User: What surface does this antibody Fv cover on its target, a DUF1934 domain-containing protein from Bacillota?
Target: MAEHVQITVRSTSRFGGQEDQLIFRGTGTLEKLPEGWHLRYEAANEADGSAIVSDVKLETATHRAVVINEADSGGYGLLLDPKTPTATRIDGGDGGSLTLNVVTQEVAWQLSRQGHGFITLAYTLLIGTQPLSVLRVELTLTKEENRT
Starting binder: VH: EVQLQESGPSLVKPSQTLSLTCSVTGDVSDEDAWSWIRKFPGNKLEYMGYIDHEGETRYHPSLKSRISITRDTSKNQYYLQLNSVTTEDTATYYCASYKLDVWGAGTTVTVSS VL: DIVLTQSPATLSVTPGDSVSLSCRASQSIYPLLHWYQQKSHESPRLLIKYIAELMSGIPSRFSGSGSGTDFTLSINSVETEDFGMYFCQQSYRFPLTFGGGTKLEIK

Modelled complex:
């Protein structure tokens, strides 16, 4: 049974020597599944109003996460596995593609069926062996009371 | 290791209720969840729904008005009911683990007058 | 519902040939795409989960790849035991859906 939630997403990224923090606020649904949890949400950047739509699937047995982000021309996904590097392939607009390696430092959560808790995802994206970006994404969930 | 076996009638008349049982044996966890899948003539597979360890169910939207999945955890048995069947419900019915990594042998059900 | 389109519908080969089976999704589902084998009069058998992760006991001649919406199951040097049906399946959104299948048959 899915629970309606309010969500705050704090995303900290480091690219080169520069660290940025983005805060998104929005709503979504949290569902307990036999394999773990499924969060689907829509949220807006607090600073500029730009929106994200995302699915986060958490797998209890392996402590892995799948993050799928929707885009106009399609979407992309990340498999976050703390035990081994993974890869994602991002299609370019002209038929080219880019493979990124994903090294996962942390997948953690504490969630209730009532729609409260948090999710922490920490990972590094690389082109080959060269780090591109280091990310820490913290999601905070509270039960939505059918308002705002 | 887990084994699944489907049982029930092989012939059901139109407008009747199809009732099948999945018997689960082996190393069963209290956290396990179980699915029903069917394969139509012509090799089309359809995921029908599941029941989780707390007894919560989720059904394919096209079946939601006619399907019921229930259980008896003391017997490790899981039940499929499909109401108001038509010839379009003729298929081989499988039960499987939620992860779809363990499947029963399947039982073929024909809906015919 | 997410539609998975498999091609070709039938693939006739001689043992020893290498083959690739295609599955295309109606939307991006990476990495939530899985592959099954079903031989005549048998139940489906999970071969590969998450695009490329071989299940225990599956021969290394099987491999998977793909991104976004386009996925491939490859069999390097087909053996006689490999003939049968192959299905892709997505686990991104309920209801879970399967492709229409590719029949691998002896030429």
């Amino acid at each position: 049974m899915a629970e309606h939630v309010q969500i705050t997403v704090r995303s900290t990224s480091r690219f080169g020597g520069q660290e940025d923090q983005l805060i998104f606020r929005g709503t979504g649904t949290l569902e307990k599944l036999p394999e773990g949890w499924h969060l689907r949400y829509e949220a807006a950047n607090e600073a500029d109003g730009s929106a994200i739509v995302s699915d986060v699937k958490l797998e209890t047995a392996t402590h892995r996460a799948v993050v799928i982000n929707e885009a106009d021309s399609g979407g992309y996904g990340l498999l976050l596995d703390p035990k081994t590097p993974t890869a994602t392939r991002i299609d370019g607009g002209d038929g080219g593609s880019l493979t990124l390696n994903v090294v996962t430092q942390e997948v953690a959560w504490q969630l209730s069926r009532q729609g409260h808790g948090f999710i922490t995802l920490a990972y590094t994206l690389l082109i080959g062996t060269q780090p591109l970006s280091v990310l820490r994404v913290e999601l905070t969930l509270t039960k939505e009371e059918n308002r705002t | 290791e887990v084994q699944l076996q489907e049982s029930g009638p092989s012939l059901v008349k139109p407008s009747q209720t199809l009732s099948l049982t999945c018997s689960v044996t082996g190393d069963v966890s209290d956290e396990d969840a179980w699915s029903w899948i069917r394969k139509f003539p012509g090799n089309k597979l359809e995921y029908m729904g599941y029941i989780d360890h707390e007894g919560e169910t989720r059904y394919h939207p096209s079946l939601k008005s006619r399907i019921s999945i229930t259980r008896d955890t003391s017997k490790n048995q899981y039940y499929l009911q499909l109401n108001s069947v038509t010839t379009e419900d003729t298929a081989t019915y499988y039960c499987a683990s939620y992860k779809l990594d363990v499947w029963g042998a399947g039982t073929t059900v024909t809906v015919s007058s | 519902d997410i539609v998975l389109t498999q091609s070709p519908a039938t693939l006739s080969v001689t043992p020893g040939d290498s083959v690739s089976l295609s599955c295309r999704a109606s939307q991006s589902i990476y990495p939530l795409l899985h592959w099954y084998q079903q031989k005549s009069h048998e139940s489906p058998r999970l071969l590969i989960k998450y695009i490329a992760e071989l299940m225990s006991g599956i021969p290394s001649r099987f491999s998977g790849s793909g991104s976004g919406t386009d996925f491939t199951l490859s069999i390097n040097s087909v053996e006689t035991e490999d003939f049968g049906m192959y299905f892709c399946q997505q686990s991104y959104r309920f209801p879970l859906t399967f492709g229409g299948g590719t029949k691998l048959e002896i030429k």

Expert: The site consists mostly of strands, with a few loop residues, and mixes charged and nonpolar side chains. All structures here, and all verdicts on whether binding rises, falls or holds, come from computation rather than measurement. Numbering is sequential along each chain; binder residues are marked VH or VL, and unmarked residues are the target's. Each step is compared with the parent, the best design so far.

User: Suppose someone swaps in VL Y92L. Is that an upgrade for binding?

Expert: Yes, a large predicted upgrade, and this becomes the parent. The starting design has no reliable placement on the target, whereas VL L92, in CDR-L3, settles against D55 and I68. A compact nonpolar side chain probably fits beside I68 better than a bulky phenol.

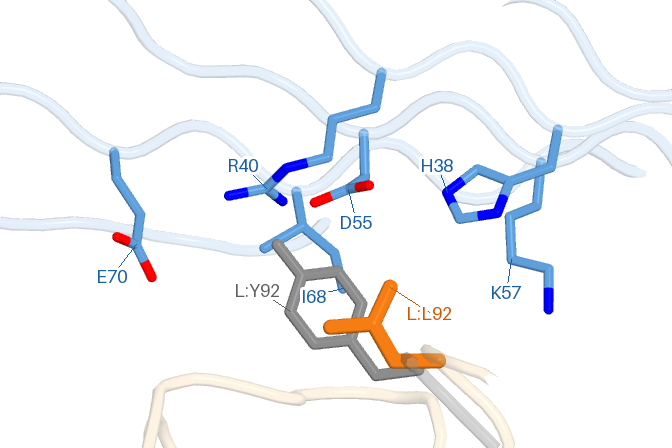
VL Y92L near H38, R40, D55, K57, I68 and E70, with the old side chain gray, the new one orange and target residues blue. Each close-up shows one of several predicted models, with close polar atoms joined by dashes; the text counts only contacts that most of the models share.

User: Were the binder to carry VH E56D + VL L32M, how would it fare?

Expert: Likely far worse than the parent. In CDR-L1, VL L32 rests on V66 and I68, while methionine touches K57 and V66. VH D56 only grazes R113, and the VL L92 backbone gains a hydrogen bond to K57. Losing nonpolar contact with I68 may be the cost, though the replacements aren't separated.

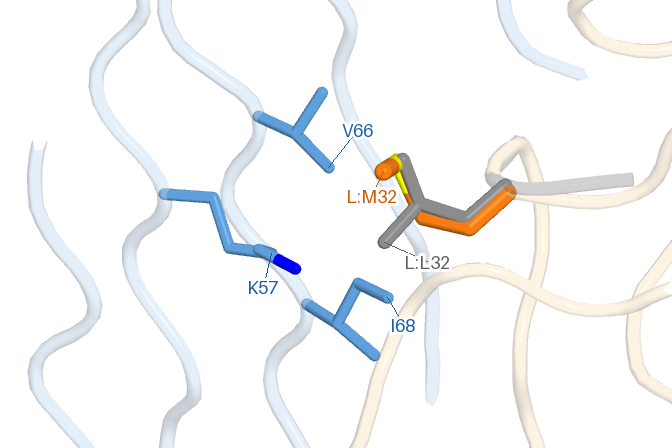
VL L32M with K57, V66 and I68.

User: Does the VL S91G variant bind more tightly or more loosely?

Expert: More loosely, by prediction. This CDR-L3 position hydrogen-bonds to K57 through its backbone with either residue, so the contacts don't explain the loss. Glycine may leave the loop too flexible.

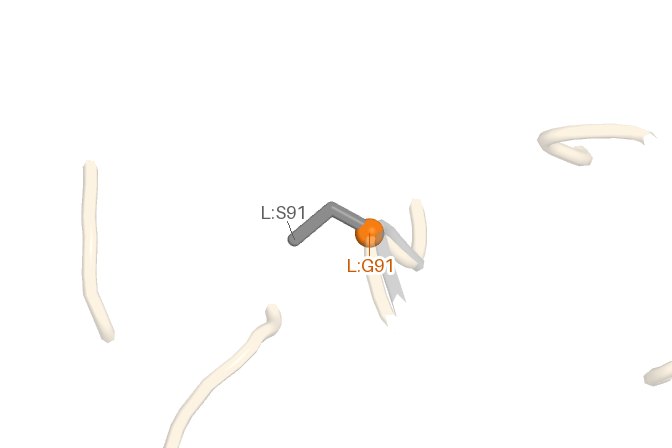
VL S91G, with no target residue close enough to draw.

User: Does VH Y98N + VL S28T + VL I29G + VL P31Q bind more tightly than the parent?

Expert: No; predicted binding is much weaker, with no dependable pose. In the parent, VH Y98 in CDR-H3 lies on P34 and E35, VL P31 meets V66, and VL S28 and VL I29 brush I68. Smaller or more polar side chains could undermine both patches, but no single replacement can be blamed.

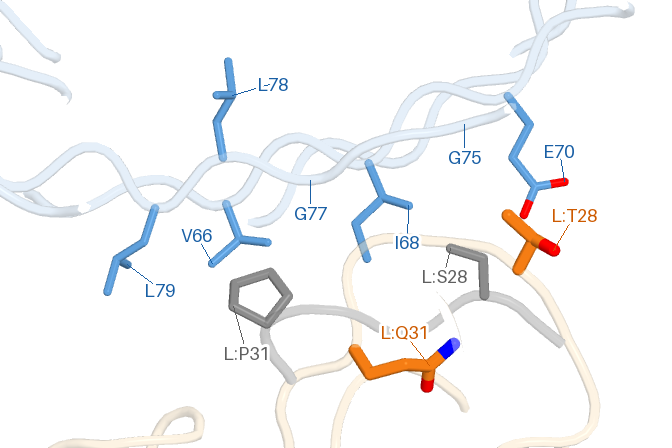
VL P31Q and VL S28T laid onto the parent's pose, near V66, I68, E70, G75, G77, L78 and L79.

User: Would VH E54D + VL Y30M be an upgrade?

Expert: No, a predicted downgrade. VH position 54, in CDR-H2, keeps its salt bridge with R113. VL Y30 lies against G77 and T88 and hydrogen-bonds to the A87 backbone, while methionine retains only T88. That suggests the flat ring and its hydroxyl matter.

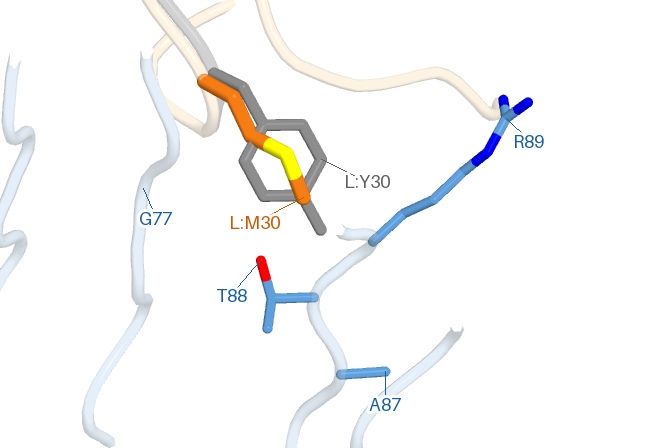
VL Y30M with G77, A87, T88 and R89.

User: How would VH A33G + VH D52S + VH E54D + VL I29T fare?

Expert: Likely far worse, and the pose shifts. Gone are the contact of VH A33 with P34, the VH E54 salt bridge with R113, and the light touches of VH D52 on P34 and VL I29 on I68. Since aspartate at VH 54 keeps that bridge in the previous step, shortening alone doesn't account for its loss.

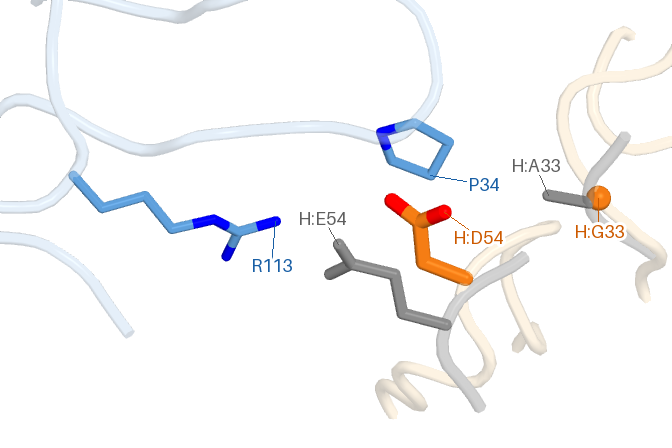
VH E54D and VH A33G with P34 and R113.

User: Is binding tighter or looser with VL S91G + VL F94R?

Expert: Much looser, in the model. The backbone bond to K57 survives, and VL R94 forms a salt bridge with E31 where phenylalanine has no lasting contact. The glycine is already unfavorable alone, and the new charge pair doesn't rescue it.

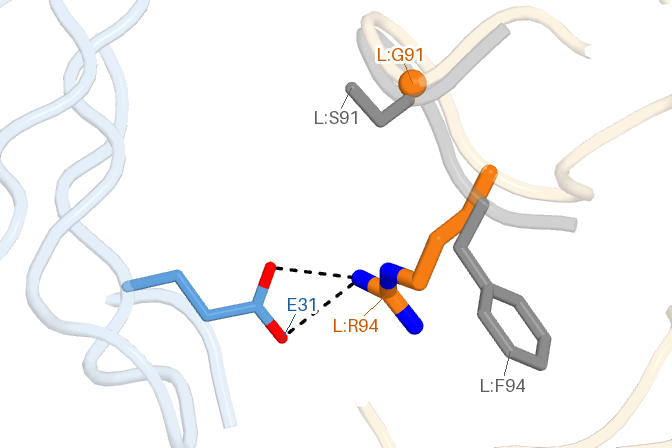
VL S91G and VL F94R with E31.

User: Does VH S29N bind more tightly?

Expert: No, predicted binding is essentially unchanged, and the parent stays. Neither serine nor asparagine at this CDR-H1 position makes steady contact with the target.

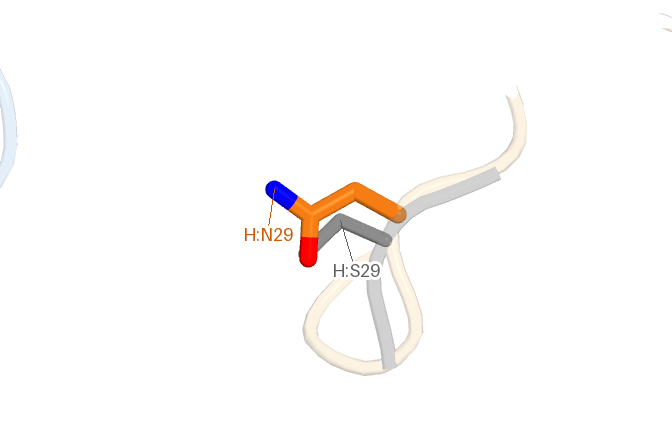
VH S29N, with no target residue close enough to draw.

User: Suppose we swap in VH Y98G + VL S91T + VL L92Y + VL R93A. An upgrade?

Expert: No, a large predicted downgrade, without a trustworthy pose. This removes the VH Y98 ring from P34 and E35, alters the residue bonding to K57, and undoes the helpful leucine beside I68. Any relief from removing VL R93, close to the likewise positive R40, is evidently insufficient.

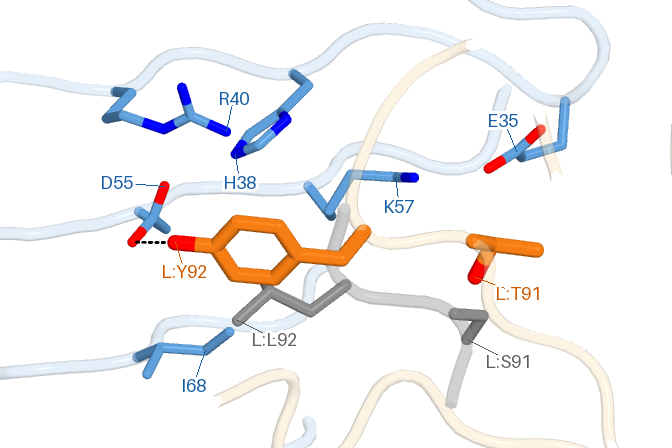
VL L92Y and VL S91T near E35, H38, R40, D55, K57 and I68.

User: How would the binder do carrying VH R58K + VL Y30F + VL K49R + VL L92E?

Expert: Likely far worse, with no reliable placement. Glutamate would put a negative charge where VL L92 meets D55 and I68, a plausible mismatch. Phenylalanine lacks the hydroxyl for bonding to A87. The other replacements conserve positive charge, at VH 58, which pairs with E31, and at framework position VL 49, near R64.

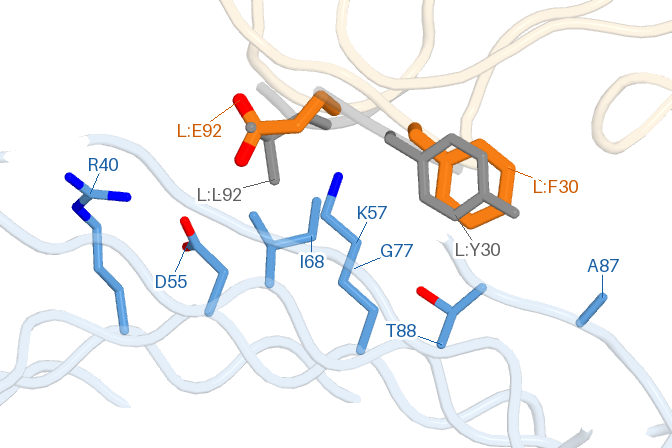
VL Y30F and VL L92E near R40, D55, K57, I68, G77, A87 and T88.

User: Does VH Y98L + VL P31F hold the target more tightly or more loosely?

Expert: More loosely, by prediction. VL F31 extends proline's contact with V66 to G77, L78 and L79, but VH L98 loses P34 and E35. VL Y30 also loses G77 and its bond to A87, and VL S67 leaves R89. New contacts of VH Y50 with L33, and of VH D52 and VH E54 with R113, apparently don't compensate.

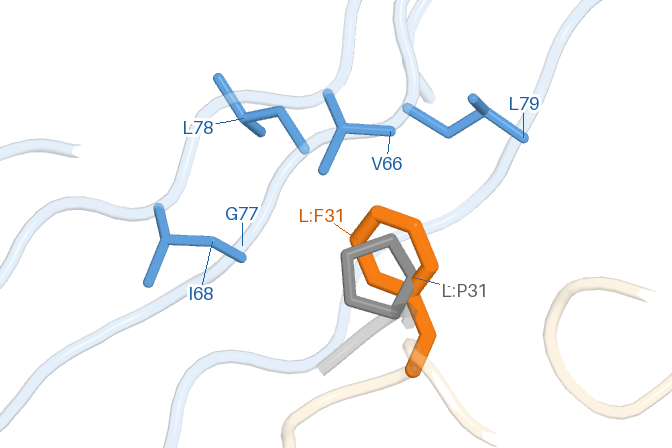
VL P31F with V66, I68, G77, L78 and L79.

User: Is VH K99V + VL Y30V a tighter binder than the parent?

Expert: No; modelled binding is much weaker, and the pose becomes uncertain. VH K99, in CDR-H3, only skims E35, whereas VL Y30 engages G77, T88 and A87. Valine offers neither its reach nor its hydroxyl, making that the likelier cause.

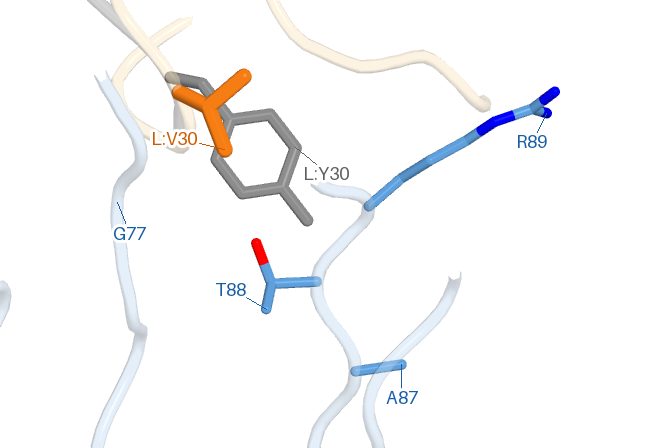
VL Y30V near G77, A87, T88 and R89.

User: Would swapping in VH H53D + VH E54D + VH E56D + VL P31F be an upgrade?

Expert: Yes, a predicted upgrade, and all four carry forward. VH D53 takes over the salt bridge with R113, where histidine has no steady contact. VH D54 now just brushes M1 and R113, and VH D56 brushes M1. VL F31 again spreads over V66, G77, L78 and L79, this time with VH Y98 retained. VL Y30 trades its bond to A87 for one to E70, and lies against I68 and E70. VH Y50 leaves P34, and VH R58 loses its bridge to E31. The broader nonpolar contact and relocated charge pair plausibly help, but neither is isolated.

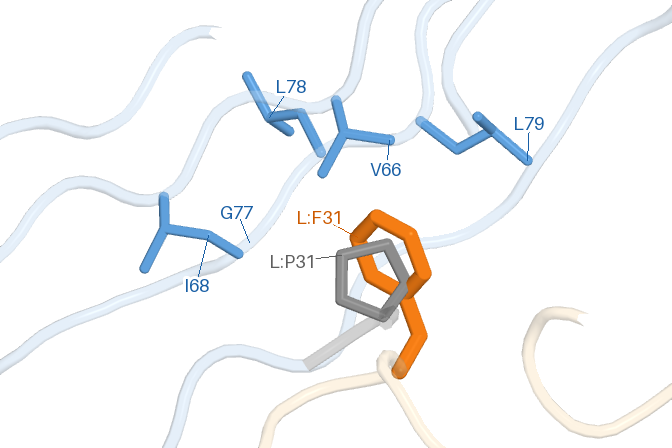
VL P31F with V66, I68, G77, L78 and L79.

User: How would VH D32N + VH A33L + VH Y98A + VL Y50L fare against this parent?

Expert: Likely far worse. In CDR-L2, VL Y50 hydrogen-bonds to E59 and lies across E59, R64, V66 and L79; leucine merely grazes R64 and L79. VH A98 keeps P34 but loses L33 and E35. VH L33 still meets P34, and VH N32 gains contact with L33 and P34, including a bond to the L33 backbone. Losing two tyrosines probably outweighs that gain.

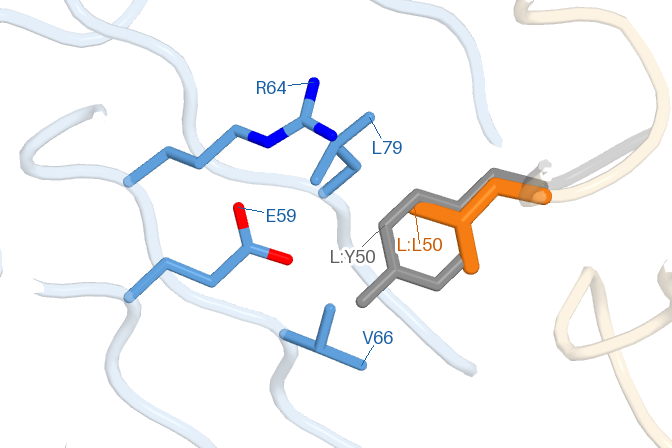
VL Y50L with E59, R64, V66 and L79.

User: Does VH D56G + VH K99N bind more tightly or more loosely?

Expert: More tightly, by prediction, so this becomes the parent. VH position 56 only brushes M1 before and after, and VH N99 touches E35 less than lysine does. These contacts don't explain the gain; a change in loop shape is one possibility.

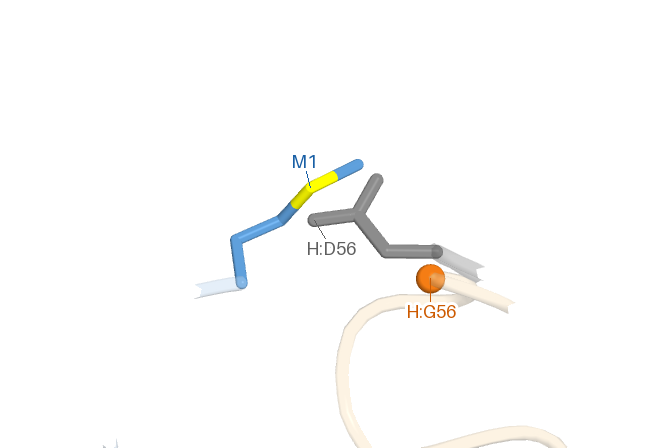
VH D56G with M1.

User: Does VH D53V + VH G56A + VL Y30S + VL R93V bind more tightly?

Expert: No; computed binding is much weaker, with no dependable pose. The valines cannot make the salt bridges of VH D53 with R113 or VL R93 with D55 and E70. Serine is too small to replace VL Y30, which spans I68, E70, G75, Y76 and G77. VH G56 has only a glancing contact with M1 to lose. The individual costs are unresolved.

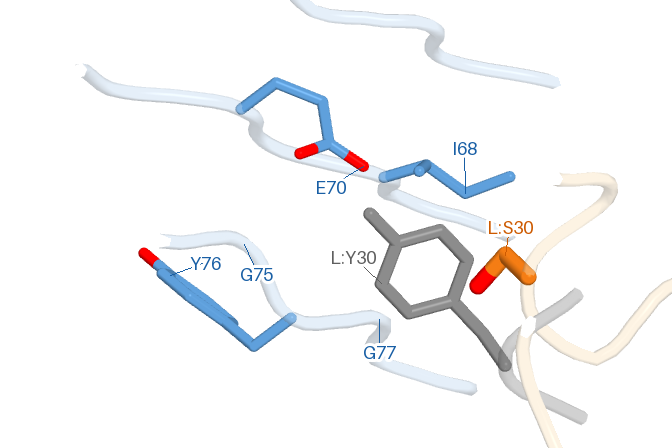
VL Y30S near I68, E70, G75, Y76 and G77.

User: Which design comes out best overall?

Expert: The one carrying VH H53D + VH E54D + VH E56G + VH K99N + VL P31F + VL Y92L. It is predicted to bind far better than the start, with a confidently modelled interface.
Final binder: VH: EVQLQESGPSLVKPSQTLSLTCSVTGDVSDEDAWSWIRKFPGNKLEYMGYIDDDGGTRYHPSLKSRISITRDTSKNQYYLQLNSVTTEDTATYYCASYNLDVWGAGTTVTVSS VL: DIVLTQSPATLSVTPGDSVSLSCRASQSIYFLLHWYQQKSHESPRLLIKYIAELMSGIPSRFSGSGSGTDFTLSINSVETEDFGMYFCQQSLRFPLTFGGGTKLEIK

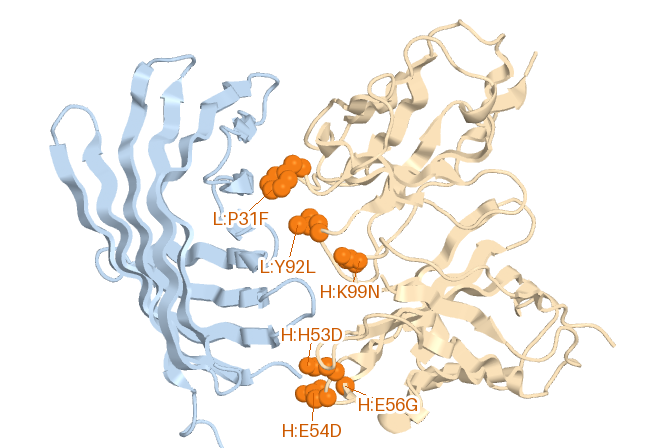
The whole final complex, with the target pale blue, the binder pale orange and side chains that differ from the start as orange spheres.

User: What does this target want from a binder?

Expert: On the strands, the predictions favor nonpolar and aromatic side chains: leucines at VL 92 and VL 32 against I68, and phenylalanine at VL 31 over V66, G77, L78 and L79. Tyrosines at VL 30 and VL 50 combine broad contact with hydrogen bonds to E70 and E59, respectively. Another at VH 98 covers the L33 to E35 loop, with VH A33 beside P34. The leucine at VL 92 has the clearest support, since the others change only in combinations.

Around this core, the final model pairs opposite charges: VH D53 with R113, VH E31 with K32, VL E53 with R64, and VL R93 with D55 and E70. Serine is favored at VL 91, whose backbone bonds to K57.

The predictions argue against glycine at VL 91 and tyrosine at VL 92, and more tentatively against an acid at VL 92. Every variant replacing VL Y30, VL Y50 or VH Y98 is predicted to bind worse, so the safer course is to keep those rings, even when a variant offers new contacts elsewhere.